Biochemist: Which surface does this antibody Fv cover on our target, a CARDB domain-containing protein from Streptomyces carminius?

The target: MWVSVEVTNQGGESASYEIEIRVTGPEGFNATVRATTNVLAPGEQASQAHTAMDMSGAPVPERAEVSIVSVTRAPS

The starting binder: VH: QVQLVESGPALVKPTQTLTLTCSFSGFSEIVITVIDSWIRQPPGKALEWLALIFGEIENSYSSSLKTRLTISKDTSKSQVVLTMTNMDPVDTATYYCARITQTVDESGRPYTLWGRGTLVTVSS VL: QPVLTQPPSASGTPGQRVTISCSGSSSNIGRYDISWYQQVPGTAPKLLIYGNDRRPSGVPDRFSGSKSATSASLAISGLQSEDEADYYCAALDYSPSPREVFGGGTKLTVL

Here is the predicted structure of the unmutated complex.
Amino acid sequence: MWVSVEVTNQGGESASYEIEIRVTGPEGFNATVRATTNVLAPGEQASQAHTAMDMSGAPVPERAEVSIVSVTRAPS
Amino acid sequence: QVQLVESGPALVKPTQTLTLTCSFSGFSEIVITVIDSWIRQPPGKALEWLALIFGEIENSYSSSLKTRLTISKDTSKSQVVLTMTNMDPVDTATYYCARITQTVDESGRPYTLWGRGTLVTVSS
Amino acid sequence: QPVLTQPPSASGTPGQRVTISCSGSSSNIGRYDISWYQQVPGTAPKLLIYGNDRRPSGVPDRFSGSKSATSASLAISGLQSEDEADYYCAALDYSPSPREVFGGGTKLTVL
Repeated sequence: MWVSVEVTNQGGESASYEIEIRVTGPEGFNATVRATTNVLAPGEQASQAHTAMDMSGAPVPERAEVSIVSVTRAPS
Repeated sequence: QVQLVESGPALVKPTQTLTLTCSFSGFSEIVITVIDSWIRQPPGKALEWLALIFGEIENSYSSSLKTRLTISKDTSKSQVVLTMTNMDPVDTATYYCARITQTVDESGRPYTLWGRGTLVTVSS
Repeated sequence: QPVLTQPPSASGTPGQRVTISCSGSSSNIGRYDISWYQQVPGTAPKLLIYGNDRRPSGVPDRFSGSKSATSASLAISGLQSEDEADYYCAALDYSPSPREVFGGGTKLTVL
């Protein structure tokens, strides 16, 4: 299952980002995606897509809920 | 206060290439589920999907128009660009950009935001 | 030819309930959420329903959506004269590459 994320550095300093994304489904599907960016200059974007996989073997849902669990911004 | 704004020429001559830009503003620093697309509507007719761009993975085009269309994303400007070659009077339409996305505050279901549209007339 | 099939027109009188159908396939409605748009002539489409049955903020609860298998329905209860508009269904489709697919639109007339 694919999930996408767009990160825009809206701060005044260059920074890198780590985003934890959770994907859940009705039959116990539960996956975590960790997206990381290179250093982004102010106003710069990263646009990424990731595969979400449930390692327990739960079926891939036709309909899933996608949410952000955490965001870590590291100024450089 | 999230906005999509289409920009480009209001008048194009037959055979010319149309370039349209969609500018995005008011979005959060982190946006999940991002699909950007272009749709057009000829006067008095139905909505017609043209193209989409899905992150850095995939560009997709209407099968009947794909040889004439290019969609791209300018990440330095938060813009999505459509080019359409060899314009003809039948291509006269309102052109819309749209974004399928979700915010961090929503129920985790994606929804579509539309620009206001820009009328492009193709005439000599 | 639109990929999703809608009736070209619908009508009702004020206060009635009207439904608009949308028929698709397993590669679109059967797999992805349906959305509904209202379009008053001369304006951009306005989102009424997303996620099959969810209303964005500001959309009255007399608009409701449902989905079963490869078909979807928009219901408008307590019909009002301002509901006279074109209504479109839309979904993602993955066959064989991703695209957006739209219905041909339904012109709703309030008698």

Structural biologist: Mostly beta strands. The heavy chain's CDR-H1 loop pairs backbone to backbone with target Ser4, Glu6 and Thr8, while CDR-H2 lies against Trp2, Ser47 and Gln48. Prefixes H: and L: mark the binder's heavy and light chains, each numbered sequentially; unprefixed residues are the target's. Every structure and outcome here is a computed prediction, untested by experiment.

Biochemist: In the first round, do H:Ser28Lys, H:Glu29His and H:Ile30Val enhance affinity over the starting design?

Structural biologist: No, predicted affinity is greatly diminished. Originally, H:Ser28 grazes Gln10, H:Glu29 hydrogen-bonds to Thr8, Gln10 and Tyr17, and H:Ile30 rests on hydrophobic Val7, Ile19, Ile68 and Val71. Valine may cover that patch less well, but the variant cannot be placed reliably, and no single replacement can be blamed.

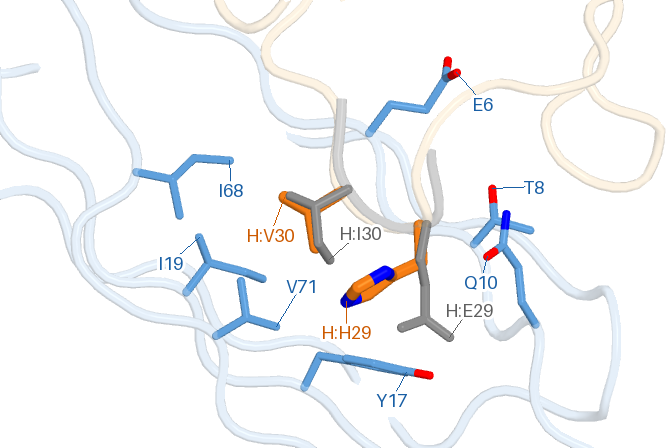
H:Glu29His and H:Ile30Val, with old side chains gray, new ones orange, and target residues including Gln10, Tyr17 and Ile19 blue. Throughout, dashed lines are the polar contacts of just the one model drawn; the text goes by what most predictions agree on, which may be fewer bonds.

Biochemist: Would H:Ser28Pro, H:Val31Asn and H:Glu56Asp be a step backward?

Structural biologist: No, the prediction is more like standing still. H:Pro28 still grazes Gln10, and H:Asn31 keeps the backbone bond to Glu6, which needs no particular side chain. H:Asp56 stays against Ser47 and Gln48 and adds a hydrogen bond to the Ala49 backbone. The parent sequence, our best so far, remains the starting design.

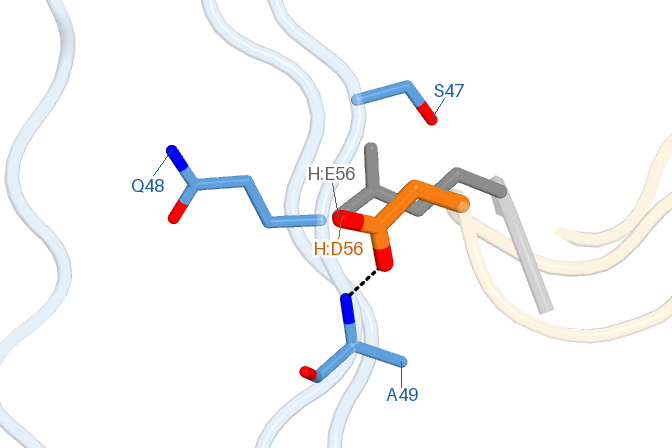
H:Glu56Asp beside target Ser47, Gln48 and Ala49.

Biochemist: Do H:Phe27Tyr, H:Glu56Arg and L:Arg31Ser cost us anything in binding?

Structural biologist: Yes, much of the predicted binding is lost. In the parent, H:Phe27 bonds to Gln10 through its backbone, H:Glu56 lies against Ser47 and Gln48, and L:Arg31 brushes Glu62. The charge reversal at H:56 could matter, but without a trustworthy model of this complex the cause stays open.

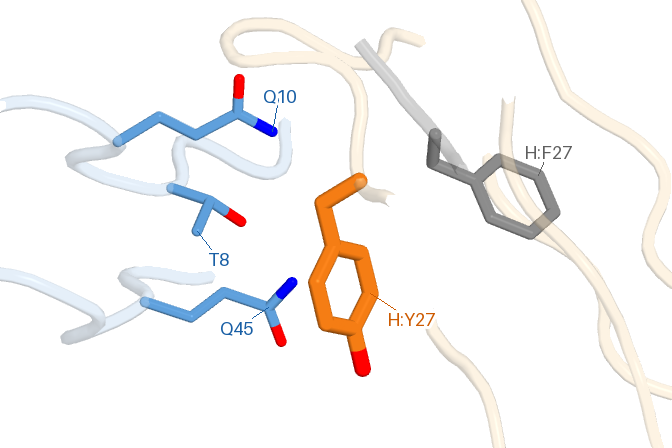
H:Phe27Tyr with target Thr8, Gln10 and Gln45.

Biochemist: Hypothetically, would H:Val31Asn with H:Ile32Phe make binding worse or better?

Structural biologist: Far worse, by prediction, with no dependable bound arrangement. H:Val31 normally pairs with the Glu6 backbone, and H:Ile32 nestles among Val5, Val66, Ser67 and Ile68. Since H:Asn31 is tolerated in the second round, I suspect phenylalanine is too bulky, though it is not tested alone.

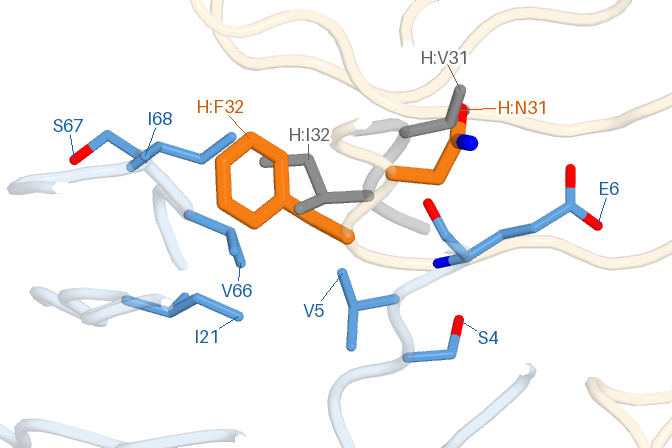
H:Ile32Phe and H:Val31Asn laid onto the parent's pose, near target Val5, Glu6, Val66 and Ile68.

Biochemist: Does the variant with H:Glu56Asp and H:Thr103Asp show enhanced affinity over the parent sequence?

Structural biologist: Yes, predicted affinity is enhanced, and both replacements carry forward. The shorter H:Asp56 gives up packing against Ser47, keeps Gln48 and hydrogen-bonds to the Ala49 backbone. H:103 has no stable target contact before or after. The same Ala49 bond brings no net gain in the second round, so it cannot simply take the credit.

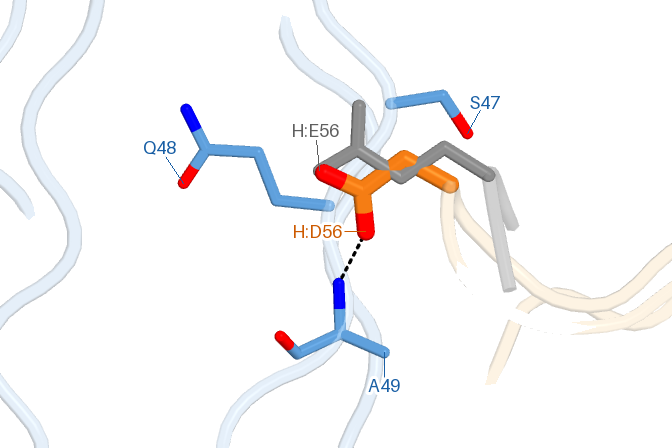
H:Glu56Asp with target Ser47, Gln48 and Ala49.

Biochemist: Would H:Ser107Arg with L:Asp33Glu set this binder back?

Structural biologist: No, modelled binding stands about still, and the parent stays. H:107 loses a faint contact with Glu65. L:Glu33 preserves the aspartate's salt bridge to Arg63 and also leans on that residue, while H:Arg109 stops doing so, perhaps an even trade.

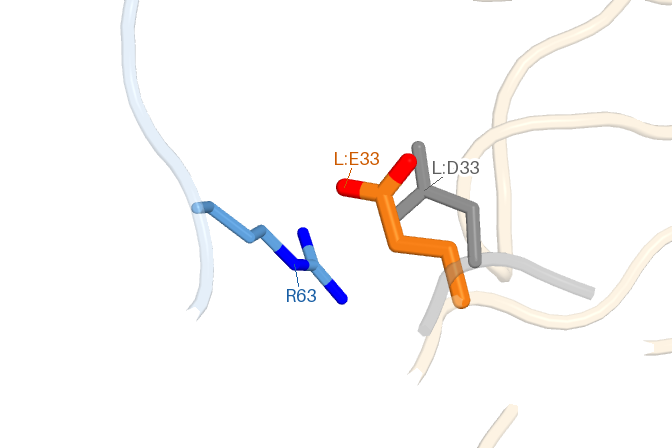
L:Asp33Glu beside target Arg63.

Biochemist: Is there a binding cost to H:Ile30Phe with H:Phe54Met?

Structural biologist: Yes, predicted binding drops. H:Phe30 keeps the hydrophobic patch and reaches Tyr17, but neighboring H:Glu29 loses its Tyr17 packing and Gln10 hydrogen bond. H:Phe54 covers Trp2, Ser4 and Ala49, whereas methionine retains only Trp2. Either crowding by the new ring or loss of the old one could be responsible.

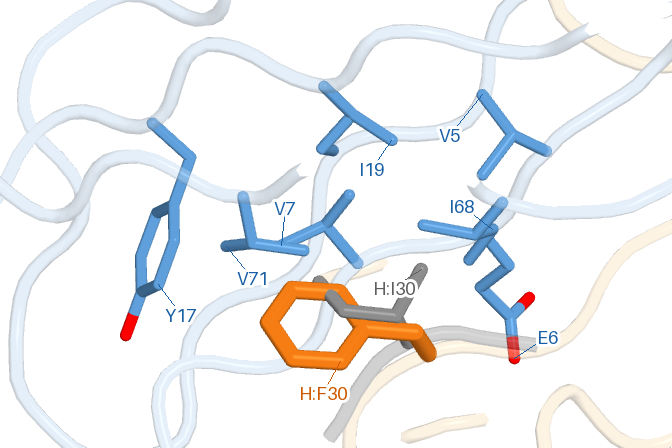
H:Ile30Phe among target Val7, Tyr17, Ile19, Ile68 and Val71.

Biochemist: Would H:Asp56Gly, H:Ile57Arg and H:Gly108Phe make a worse binder or a better one?

Structural biologist: A much worse one, as computed. H:Gly56 forfeits Gln48 and the Ala49 bond, merely brushing Ser47. H:Arg57 loses the isoleucine's contacts with Trp2 and Ala49, and H:Phe108 loses the glycine's light touch on Glu65 and Val66. The H:Val34 bond to Ser4 also goes, suggesting that the loosening extends to the strand pairing.

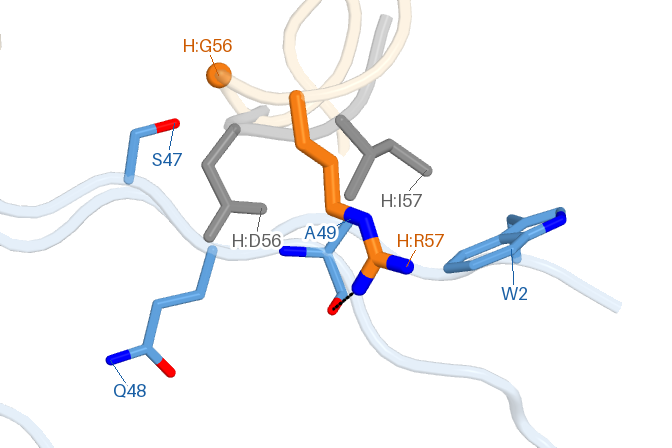
H:Asp56Gly and H:Ile57Arg with target Trp2, Ser47, Gln48 and Ala49.

Biochemist: Do H:Asp56Val and H:Ser107Phe enhance affinity over the parent sequence?

Structural biologist: No, expected affinity is diminished. H:Val56 sits against Ser47 and Gln48, but its side chain cannot hydrogen-bond, and the Ala49 bond disappears. H:Phe54 also loses Trp2 and Ala49, while H:Phe107 drops the serine's marginal contact with Glu65. A less well seated CDR-H2 is a plausible explanation.

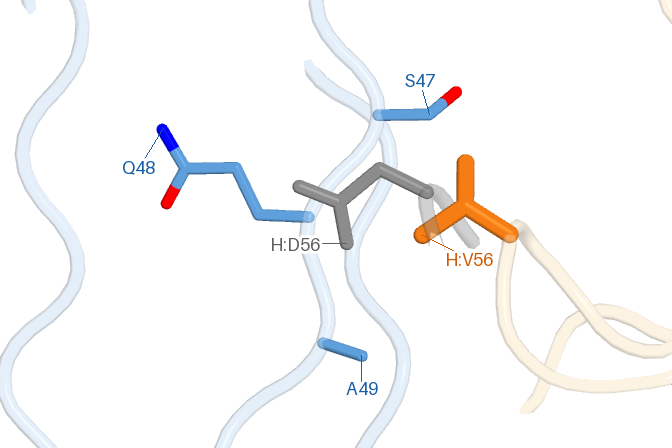
H:Asp56Val beside target Ser47, Gln48 and Ala49.

Biochemist: Would H:Phe27Tyr with H:Asp56Asn be a step backward?

Structural biologist: Yes, predicted binding worsens sharply. H:Tyr27 keeps the backbone bond to Gln10 and adds contact with Thr8. H:Asn56 loses Gln48 and Ala49, only skimming Ser47, and the bonds from H:Glu29 to Gln10 and H:Thr75 to Gln45 vanish. Asparagine resembles aspartate in size, so charge may matter, but both variants containing H:Tyr27 also fare badly.

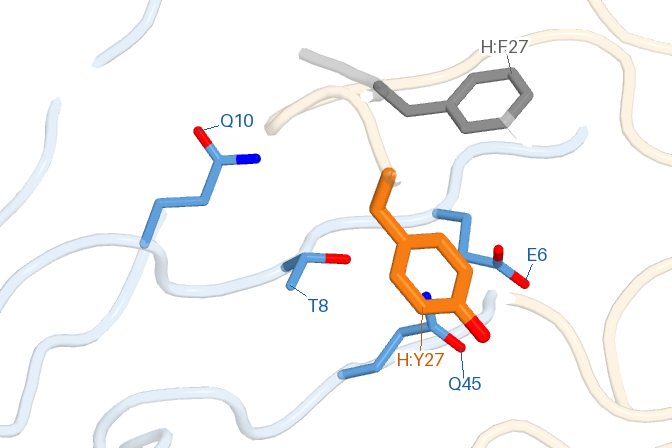
H:Phe27Tyr near target Glu6, Thr8, Gln10 and Gln45.

Biochemist: Do H:Ile57Tyr, L:Arg31Lys and L:Asp33Pro cost us any binding?

Structural biologist: No, the design gains predicted binding and becomes the parent sequence. H:Tyr57 keeps Trp2 but gives up Ala49, L:Lys31 grazes Glu62 as arginine does, and L:Pro33 loses the salt bridge to Arg63. An aromatic ring may suit the tryptophan, but the contacts don't really explain the gain.

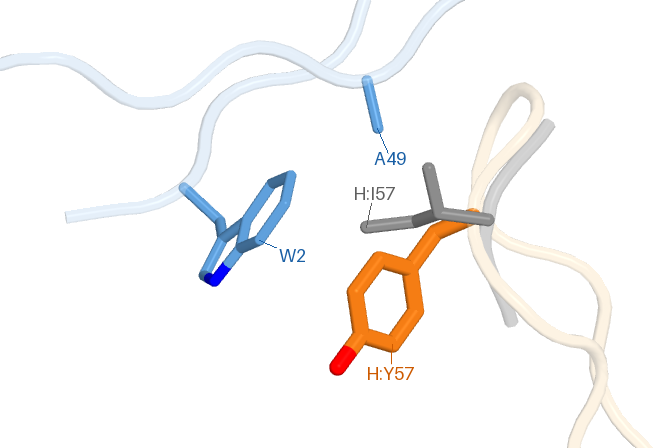
H:Ile57Tyr with target Trp2 and Ala49.

Biochemist: Hypothetically, would H:Glu29Pro with H:Thr33Gly bind worse or better?

Structural biologist: Neither, according to the prediction, so the parent stays. H:Pro29 still touches Gln10 but loses the hydrogen bonds to it and to Tyr17. Both replacements preserve their backbone pairing, H:29 with Thr8 and H:33 with Ser4, which suggests that the main chain matters most at these positions.

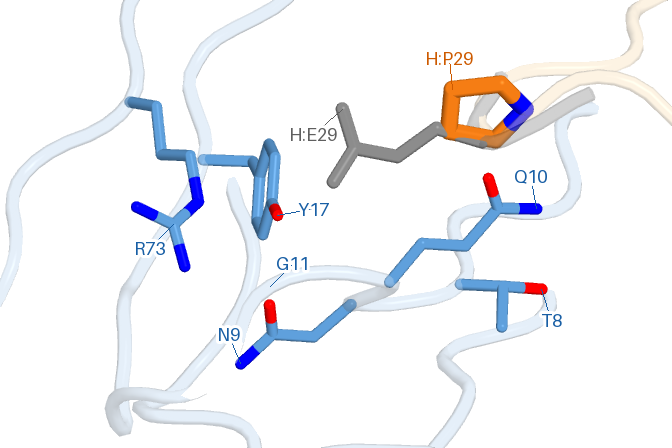
H:Glu29Pro beside target Thr8, Gln10 and Tyr17.

Biochemist: Does combining H:Ile30Gly and H:Arg99Met enhance affinity?

Structural biologist: No, computed affinity is severely diminished, and no reliable placement emerges. Glycine removes the side chain that covers Val7, Tyr17, Ile19, Ile68 and Val71, while methionine cannot reproduce the H:Arg99 salt bridge to Glu6. Either loss could be serious, and this round cannot separate them.

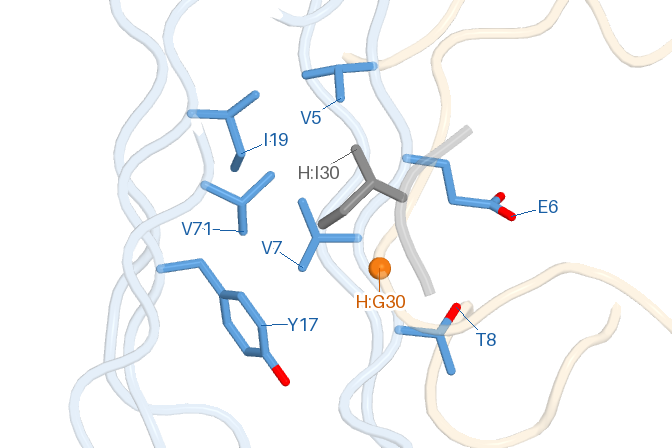
H:Ile30Gly laid onto the parent's pose, near target Val7, Tyr17, Ile19 and Val71.

Biochemist: Would H:Ile32Val with H:Tyr57Ile move this binder backward?

Structural biologist: Yes, modelled binding worsens. H:Val32 still meets Val66 and Ile68, and H:Ile57 keeps Trp2 and regains Ala49, although H:Phe54 loses Val3. The contacts change little; a looser fit from the smaller valine, or the missing ring beside Trp2, might account for the decline.

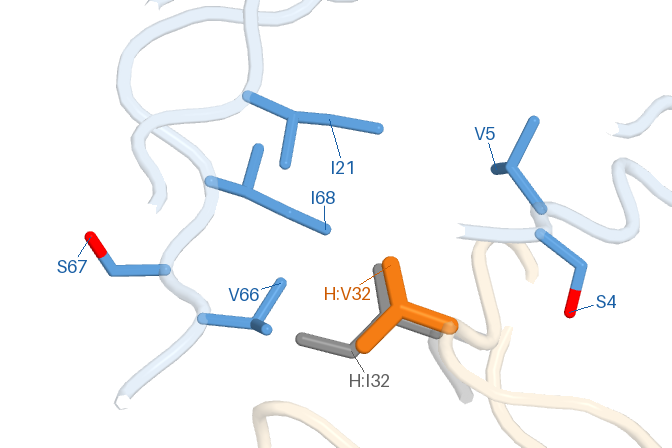
H:Ile32Val among target Val5, Ile21, Val66 and Ile68.

Biochemist: Do we pay anything in binding for H:Glu29Tyr with L:Gly30Asp?

Structural biologist: No cost; predicted binding holds, and the parent is unchanged. H:Tyr29 keeps the Thr8 backbone pairing and rests against Gln10 and Tyr17 without hydrogen-bonding to them. L:30 only skims Glu62 either way. Elsewhere, H:Ile30 loses Val7 and Tyr17, and Arg63 gains a salt bridge with L:Asp53 but also a like-charged neighbor, L:Arg54. These shifts may cancel.

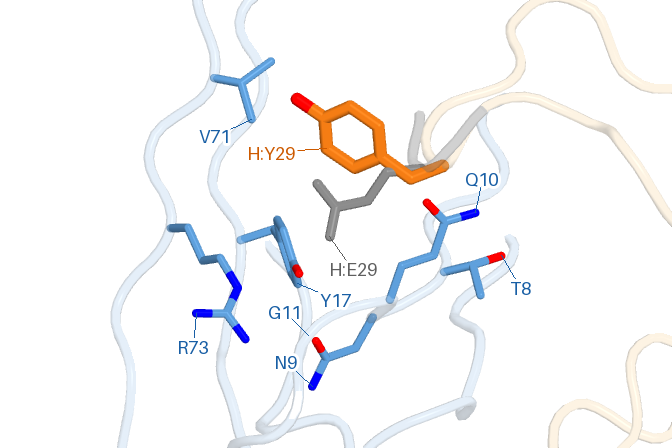
H:Glu29Tyr beside target Thr8, Gln10 and Tyr17.

Biochemist: Would H:Asp56Glu with L:Lys31Arg make binding worse or better?

Structural biologist: Worse, in the prediction. H:Glu56 retains a backbone bond with Ser47 but loses Gln48 and the Ala49 bond, and H:Phe54 loses Val3 and Ser4. L:31 remains at the fringe of Glu62. Glutamate keeps the charge, so its extra length may fit poorly, although the light-chain replacement could contribute.

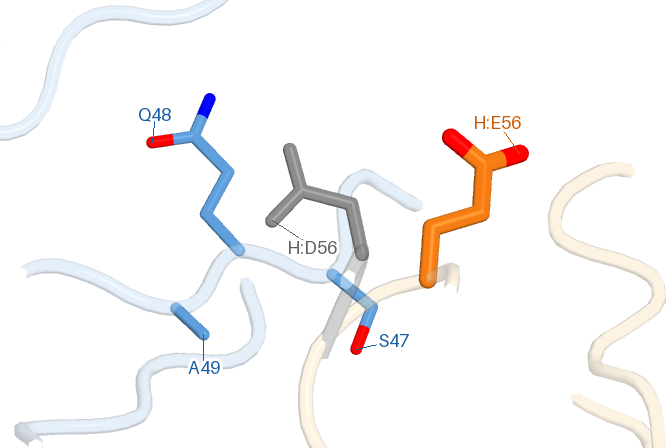
H:Asp56Glu with target Ser47, Gln48 and Ala49.

Biochemist: Which design comes out best overall?

Structural biologist: The one from the eleventh round, carrying H:Glu56Asp, H:Ile57Tyr, H:Thr103Asp, L:Arg31Lys and L:Asp33Pro. It is predicted to bind better than the start, with a confidently modelled interface.

Its sequence: VH: QVQLVESGPALVKPTQTLTLTCSFSGFSEIVITVIDSWIRQPPGKALEWLALIFGDYENSYSSSLKTRLTISKDTSKSQVVLTMTNMDPVDTATYYCARITQDVDESGRPYTLWGRGTLVTVSS VL: QPVLTQPPSASGTPGQRVTISCSGSSSNIGKYPISWYQQVPGTAPKLLIYGNDRRPSGVPDRFSGSKSATSASLAISGLQSEDEADYYCAALDYSPSPREVFGGGTKLTVL

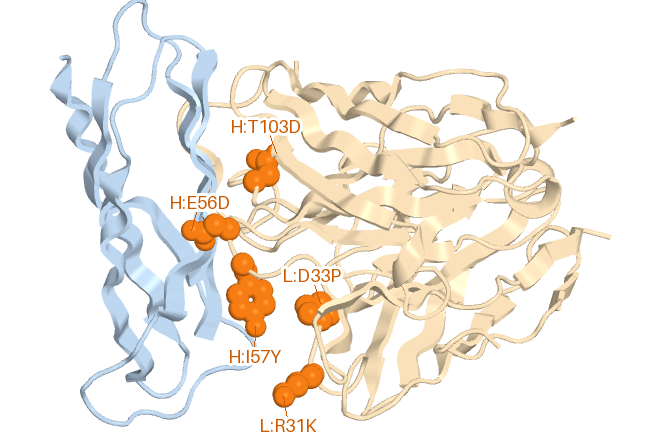
The whole final complex, target pale blue and binder pale orange, with side chains that differ from the start as orange spheres.

Biochemist: So what does this target want from a binder?

Structural biologist: The predictions favor a CDR-H1 that pairs like an extra strand, through the backbones of H:29, H:31 and H:33, with Thr8, Glu6 and Ser4. Those side chains tolerate some variation, while isoleucine fares best at H:30 and H:32, facing the hydrophobic patch around Ile68. In CDR-H2, they favor aromatic rings at H:54 and H:57 against Trp2, and a short, acidic aspartate at H:56 beside Gln48 and Ala49. The best design also keeps positive H:Lys73 and H:Arg99 paired with Glu6, whereas the light-chain salt bridge to Arg63 appears dispensable.

Because the replacements come in groups, each preference is an inference. With that caution, the predictions argue against resizing either isoleucine, replacing H:Asp56, removing the rings beside Trp2 or the charge at H:99, and putting tyrosine at H:27.